Side-chain replacements in an antibody Fv directed at a BrnT family toxin

The target is a BrnT family toxin from Alphaproteobacteria. Its site spans a strand surface, adjoining loops and nearby helices, mixing charged and hydrophobic side chains. No experiments are involved; all structures and binding effects are computational predictions.

Target sequence: MKIEYDEAKRLKILKERGLDLRESTEVLAGVYAEIEDARKDYGEARYRVWGFLRGRRVMLVWTPRGNAHRIITMRYAHEQEHEAIFRTLD

Starting Fv: VH: EVQLQQSGAELVRAGSSVKMSCKASGYDFTKFLMNWVKQRPGQGLEWIGYINAKNGKTKYNEKFKGKTTLTVDKSSSTAYMQLRSLTSEDSAVYFCARPGDDDATNAFAYWGQGTTLTVSS VL: DIQMTQTTSSLSASLGDRVTISCRASQDIIIFLNWYQQKPDGTVSLLIYYALRLASGVPSRFSGSGSGTDYSLTISNLEQEDIATYFCQQDLESPLTFGGGTKLEIK

Modelled complex:
């Protein structure tokens, strides 16, 4: 799986949240739920993903770049939000 | 500091048209959709639609198609809303609103102060 | 279209009280529910997004809960500045739709 990201944003998120966008490949390789972002007209599709990183609940946003995933952001997710999304998988 | 400054109150006759403005400052105007919301006196809020400030593409709530036209002027960082064939049902406060900076949400974190439109017979 | 219903149009409460405002969606909106506050002067601000996350600068006495079709906004330790009308709004799909609002007054 190929990923991209803005290096300056990766460093900011790593400093502020303790999350590295490079580890998004682990999230996308595991169990996750994905919903298309309602903001369709930013000129590109965006996808919101609730999954796991090292057993911790996370949420990330990505957009297609050819055959790569451009990772826009990642954060820890509250248990309640994460569980609600996973209920929609049935 | 993100600010959305709307044009002043309007008093106009039924049957005419009006164009109101929303001037943005404190951010890159082309990076966010500009949304418009209607509030009739004593009533809730209605989403009118949005305009993509970068390319001018719009999406309208079907209820407001034919009534409204959304435009932008990138050089002045200003969004406009025109209402045509005005009736008393168009008397309302109109807001512009922008999503927050968090890429993970579409919630409207920034609102203009509102423009009051009064349509007289 | 998704209908948003706030069955309580107004509430009265005392300073220091805990108040819960309800919102119901006509179909499952998962967690894509926002809460807005409109002050008496007409000023609108975002309180809550994703049903439970506080917007920047919002006091911790505000909290949100719910999923699926049923949602609540809770205000603990009411203060004078909390006099406002509160609107829920779904952003799962277009058209974006708002509840009818709940006006909160302090006795």

Numbering is sequential along each chain. Binder residues carry the label VH or VL, and unlabelled residues belong to the target. Each round is built on and compared with the template, the best design so far, initially the starting Fv.

In round 1, D to W at VH position 102 with T to W at VH position 105 likely makes the binder looser. In the template, VH D102 has no steady contact and the VH T105 backbone hydrogen-bonds to R39. The variant has no reliable pose, so contacts cannot explain the loss.

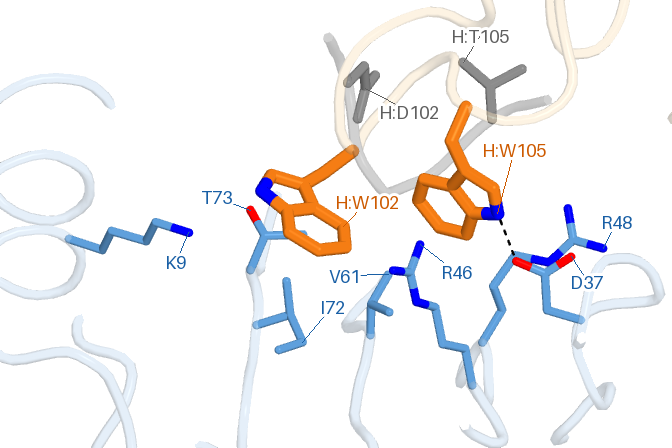
VH D102W and T105W near K9, D37 and R46, with old side chains gray, new ones orange and target residues blue. Dashes in these pictures mark polar contacts in a single prediction; the text follows the consensus of the predictions, so the two can differ.

Round 2 introduces N to D at VH position 106 and I to P at VL position 31, and predicted affinity is severely compromised. VH N106 hydrogen-bonds to D37 and R39, while VL I31 rests against E81 and I85. An acid beside D37 or a proline-constrained loop could be responsible, but the new pose is uncertain.

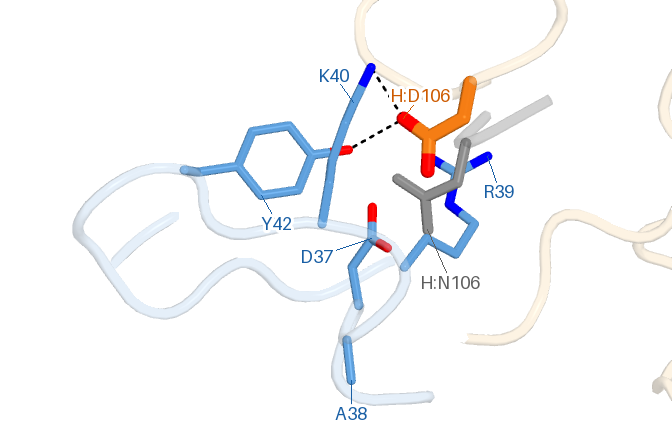
VH N106D with target residues D37, R39 and Y42.

The round 3 variant, A to L at VH position 104 with I to L at VL position 31, is predicted to bind much worse. The original residues touch M59 and the E81/I85 surface, respectively. Both replacements preserve hydrophobicity but alter shape, and neither can be placed with confidence.

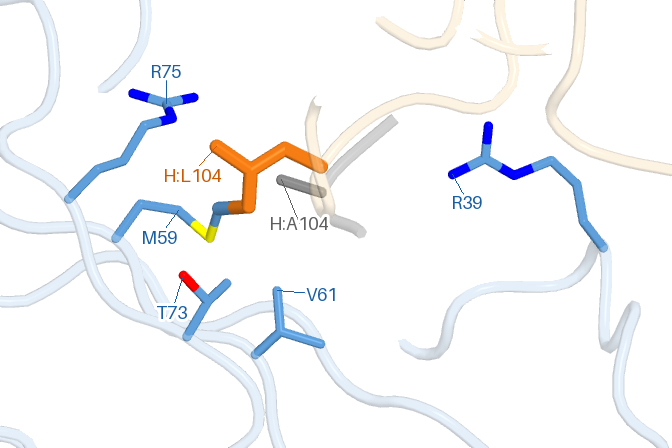
VH A104L with M59, V61 and R75.

In round 4, P to Y at VH position 99 with D to K at VH position 103 likely makes the binder far looser. VH P99 only grazes R39 and Y42, whereas VH D103 forms salt bridges with K9 and R46. Lysine might be repelled there, although no dependable pose supports this.

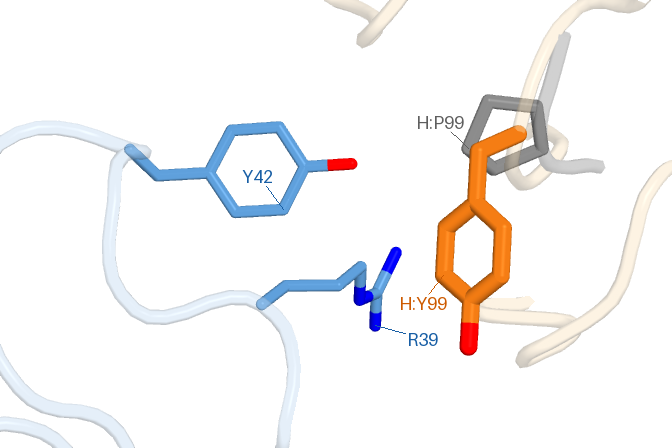
VH P99Y near R39 and Y42, with the variant laid onto the template's pose.

Introduced alone in round 5, L to T at VL position 52 compromises predicted affinity. The leucine lies against H78 and Q80. The variant's pose is unresolved, but a shorter, more polar side chain plausibly covers that surface less well.

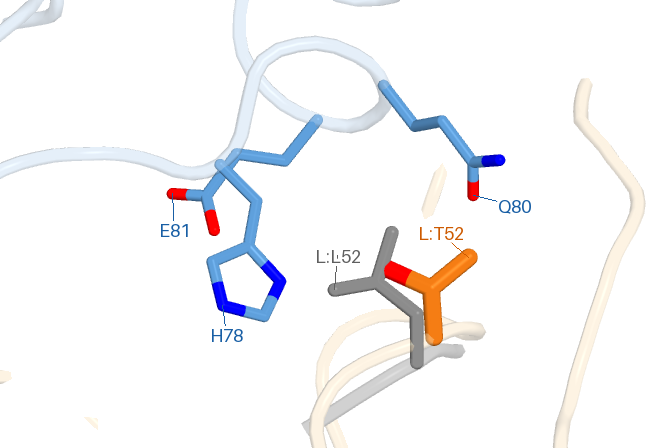
VL L52T with H78, Q80 and E81.

The round 6 variant, D to S at VH position 102 with I to L at VL position 30, is expected to bind much worse. VH D102 has no steady partner in this template, and VL I30 contacts I85 and T88. Without a trustworthy pose, the cause remains open.

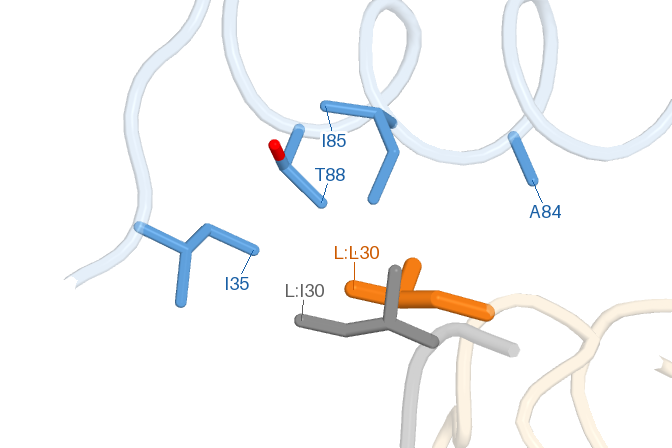
VL I30L with I35, I85 and T88.

In round 7, Y to W at VL position 50 with L to E at VL position 52 likely loosens binding greatly. Tryptophan removes the hydroxyl suited to the hydrogen bond with R48, and glutamate puts charge where leucine meets H78 and Q80. The new contacts cannot be established.

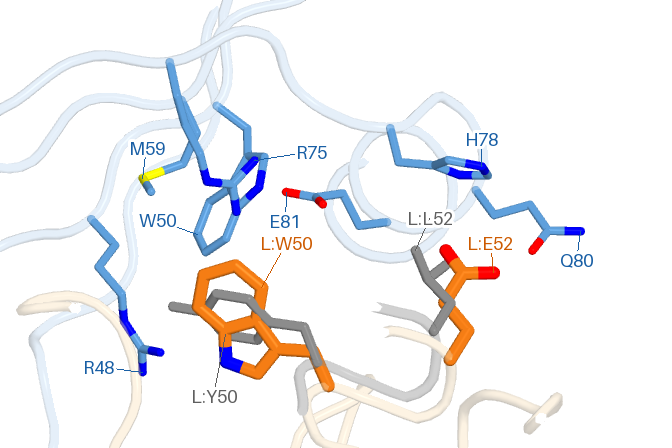
VL Y50W and L52E with R48, H78, Q80 and E81.

Round 8 introduces D to V at VH position 103 and Y to I at VL position 50, and computed affinity falls sharply. These aliphatic side chains cannot reproduce the salt bridges to K9 and R46 or the hydrogen bond to R48. No credible pose emerges, and the two effects are inseparable.

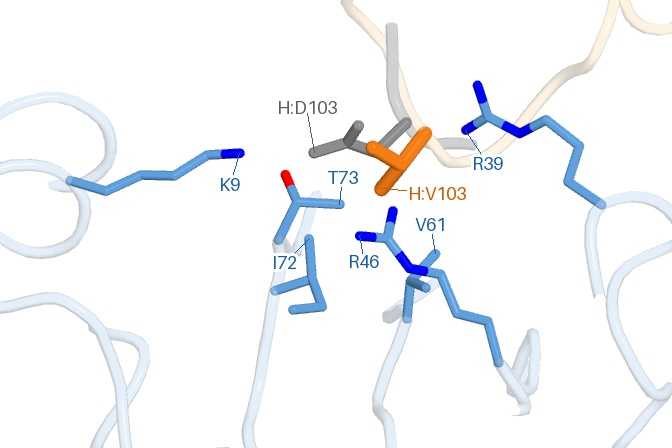
VH D103V with K9, R46 and I72.

The round 9 variant, Y to D at VL position 50, is predicted to bind about the same. The hydrogen bond to R48 gives way to a salt bridge with R75, but the aspartate also sits near E81. Attraction and repulsion may roughly cancel, and the template is retained.

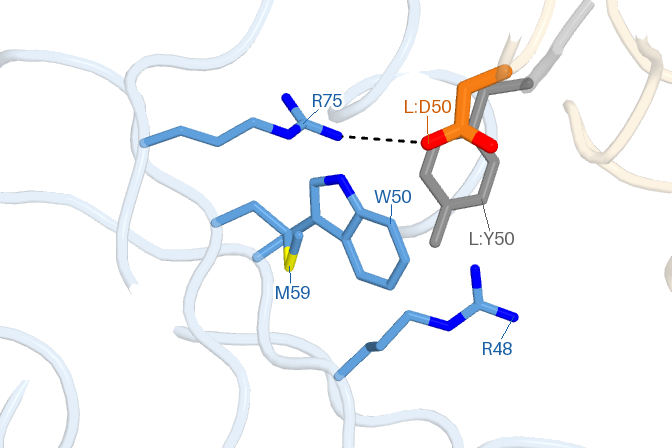
VL Y50D with R48, W50 and R75.

In round 10, P to L at VH position 99 with L to M at VL position 52 likely leaves the binder neither tighter nor looser. VH L99 now leans on R39, which proline only brushed, and VL M52 keeps H78 while exchanging Q80 for E81. Methionine may be an adequate stand-in for leucine, but neither replacement is kept.

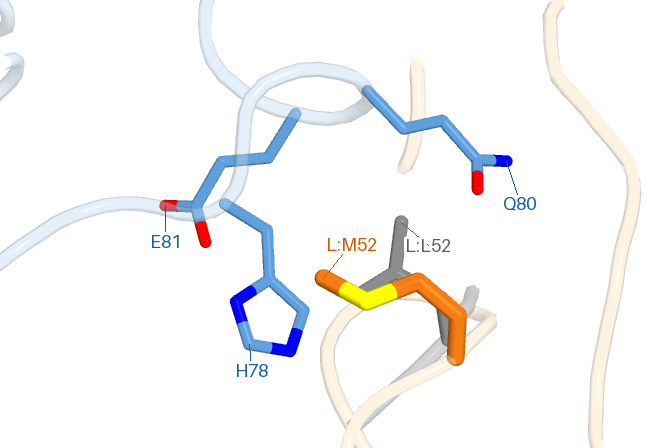
VL L52M with H78, Q80 and E81.

Introduced in round 11, N to D at VH position 35 improves predicted affinity. The asparagine has no steady contact, whereas the similarly sized aspartate forms a salt bridge with R39, probably adding attraction without crowding. VH D102 also settles against T73, and VH D103 against M59 and R75. This variant becomes the template.

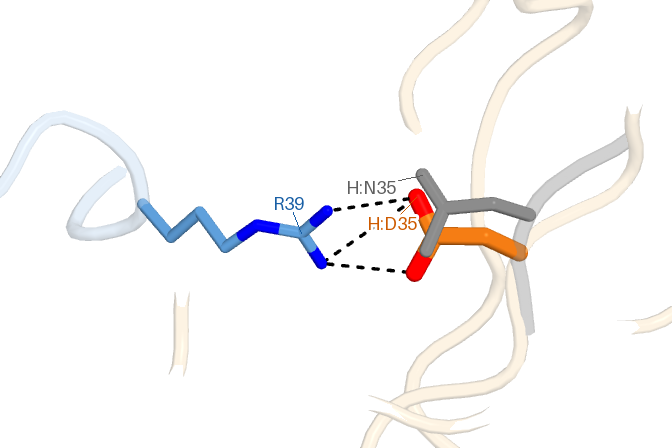
VH N35D with R39.

The round 12 variant, A to D at VH position 104, is expected to bind about the same. Alanine has no steady contact in this template; aspartate touches M59 and pairs with R75. However, VH D102 loses its salt bridge with K9 and its contact with T73, and VH D103 leaves M59. These losses may offset the gain, and the template stands.

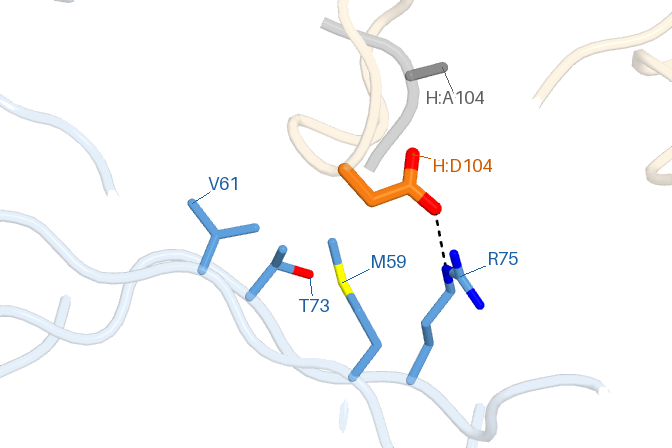
VH A104D with M59 and R75, with the template laid onto the variant's pose.

In round 13, N to P at VH position 106 with Y to V at VL position 50 likely makes the binder looser. Proline still touches R39 but lacks the amide that hydrogen-bonds to D37 and R39. VL position 50 shifts from M59 to E81, and VH T105 loses a hydrogen bond to D37. The lost polar contacts are one plausible cause.

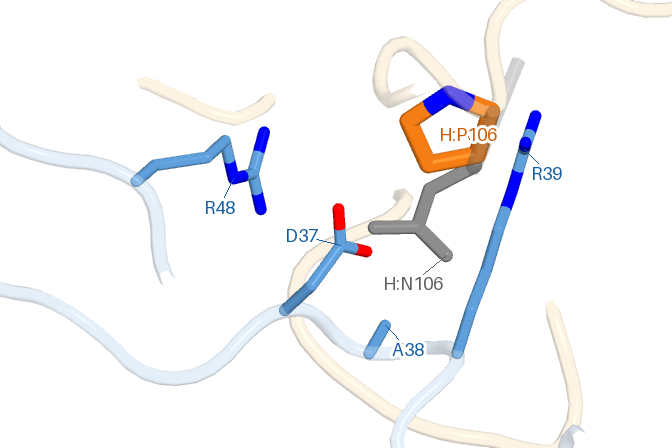
VH N106P with D37, A38 and R39.

Round 14 introduces T to Q at VH position 105 and F to E at VL position 32, and modelled affinity is heavily compromised. The VH hydrogen bond moves from D37 to R46. VL E32 pairs with R48 but gives up the ring's packing against I35, R48, W50 and I85. A salt bridge may be poor compensation for that largely hydrophobic contact, though neither replacement is tested alone.

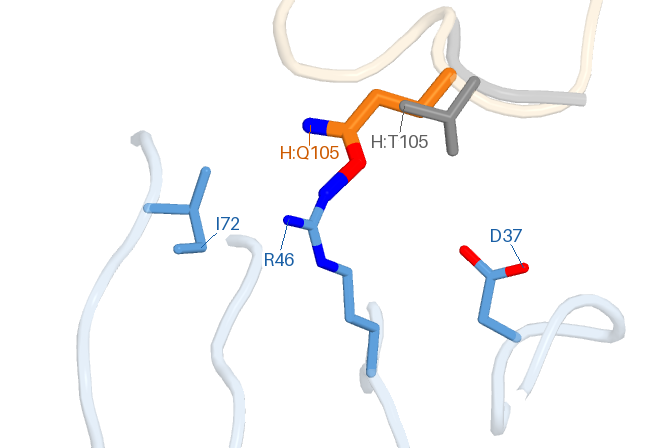
VH T105Q with D37, R46 and I72.

The round 15 variant, T to A at VH position 58 with N to M at VH position 106, is predicted to bind worse. VH position 58 has no steady contact either way. Methionine lies along D37, A38 and R39 and makes a backbone hydrogen bond to R39, but loses the bond to D37. This loop may prefer a neutral polar partner.

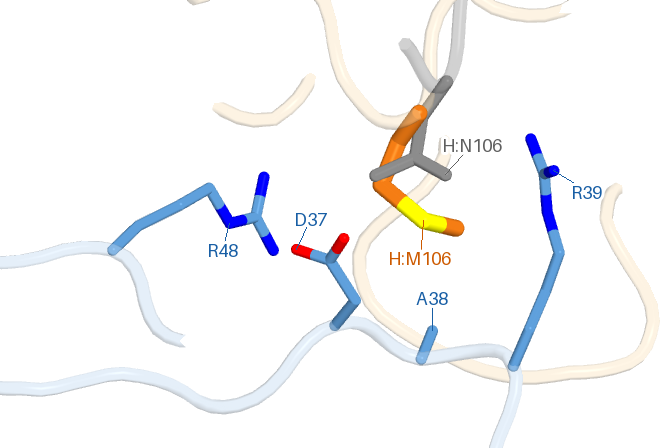
VH N106M with D37, A38 and R39.

In round 16, D to Q at VH position 103 with Y to N at VL position 50 likely makes the binder much looser. Glutamine touches I72, giving up M59 and the salt bridge with R75, and asparagine hardly reaches the target where tyrosine met M59. VH D102 also loses K9 and T73. Leaving R75 without an acidic partner may contribute.

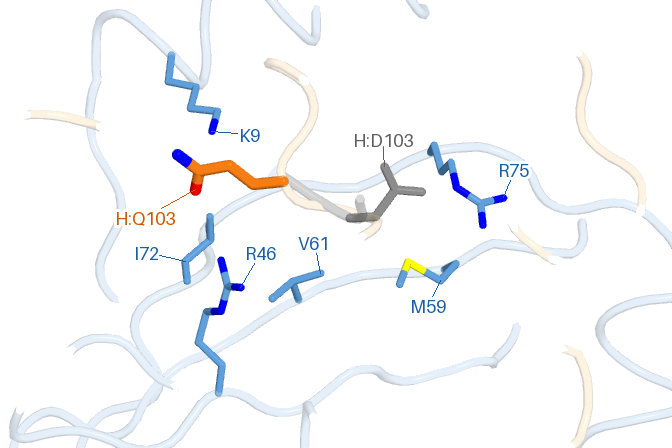
VH D103Q with M59, I72 and R75.

Introduced together in round 17, D to G at VH position 103 and A to D at VH position 104 greatly improve predicted affinity. Glycine makes little contact, and VH D104 takes over M59 and the R75 salt bridge. VH D102 gains a salt bridge with R17 and hydrogen bonds to K9 and T73, although those from VH T105 to D37 and VH N106 to R39 disappear. VH D104 alone is neutral in round 12, so glycine makes the difference in this background, perhaps by relieving charge crowding or letting the loop bend. Both replacements enter the template.

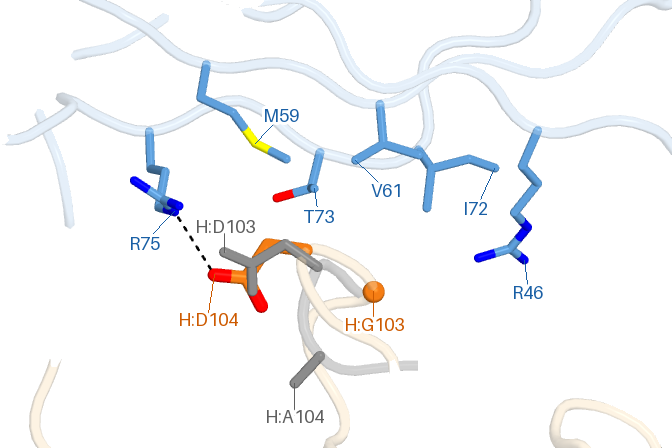
VH D103G and A104D with M59, T73 and R75.

The round 18 variant, L to D at VH position 33 with S to L at VL position 94, is expected to bind better. VH position 33 trades packing against R39 and Y42 for a salt bridge with R39, and VL L94 rests on A38, which serine scarcely reaches. Either the charge pairing or the nonpolar contact could account for the gain, and both replacements are kept.

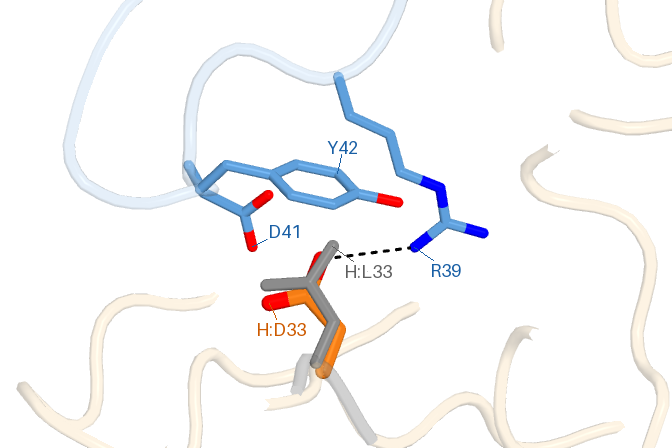
VH L33D with R39, D41 and Y42.

This variant is the best overall, carrying VH D33, D35, G103 and D104 and VL L94. It has a confidently modelled interface and is predicted to bind far better than the starting Fv.

Final Fv: VH: EVQLQQSGAELVRAGSSVKMSCKASGYDFTKFDMDWVKQRPGQGLEWIGYINAKNGKTKYNEKFKGKTTLTVDKSSSTAYMQLRSLTSEDSAVYFCARPGDDGDTNAFAYWGQGTTLTVSS VL: DIQMTQTTSSLSASLGDRVTISCRASQDIIIFLNWYQQKPDGTVSLLIYYALRLASGVPSRFSGSGSGTDYSLTISNLEQEDIATYFCQQDLELPLTFGGGTKLEIK

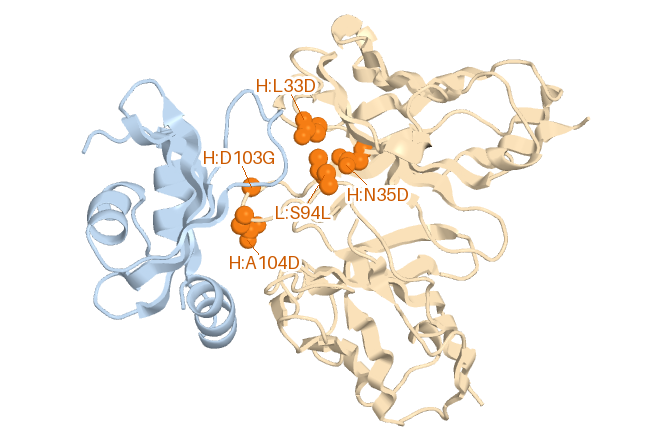
The final complex, with the target pale blue, the binder pale orange and side chains that differ from the start as orange spheres.

The predictions favor aspartates facing the target's basic residues: VH positions 33 and 35 at R39, VH position 102 at K9 and R17, and VH position 104 at R75. They favor glycine at VH position 103 alongside VH D104, and retaining VH N106 by D37. On the other chain, they favor VL F32 on the I35/W50/I85 patch, VL I30 and I31 along the helix from E81 to T88, and leucines at VL positions 52 and 94, by H78 and A38. VL R53 retains its salt bridge with E81, though it is never varied.

Threonine at VL position 52 is disfavored, and an acid at VL position 50, near E81, brings no predicted gain. On the weaker evidence of paired replacements, the predictions also argue against bulky side chains in the VH 102 to 105 stretch, altering the VL isoleucines at positions 30 and 31, and trading the VL F32 ring for a charge.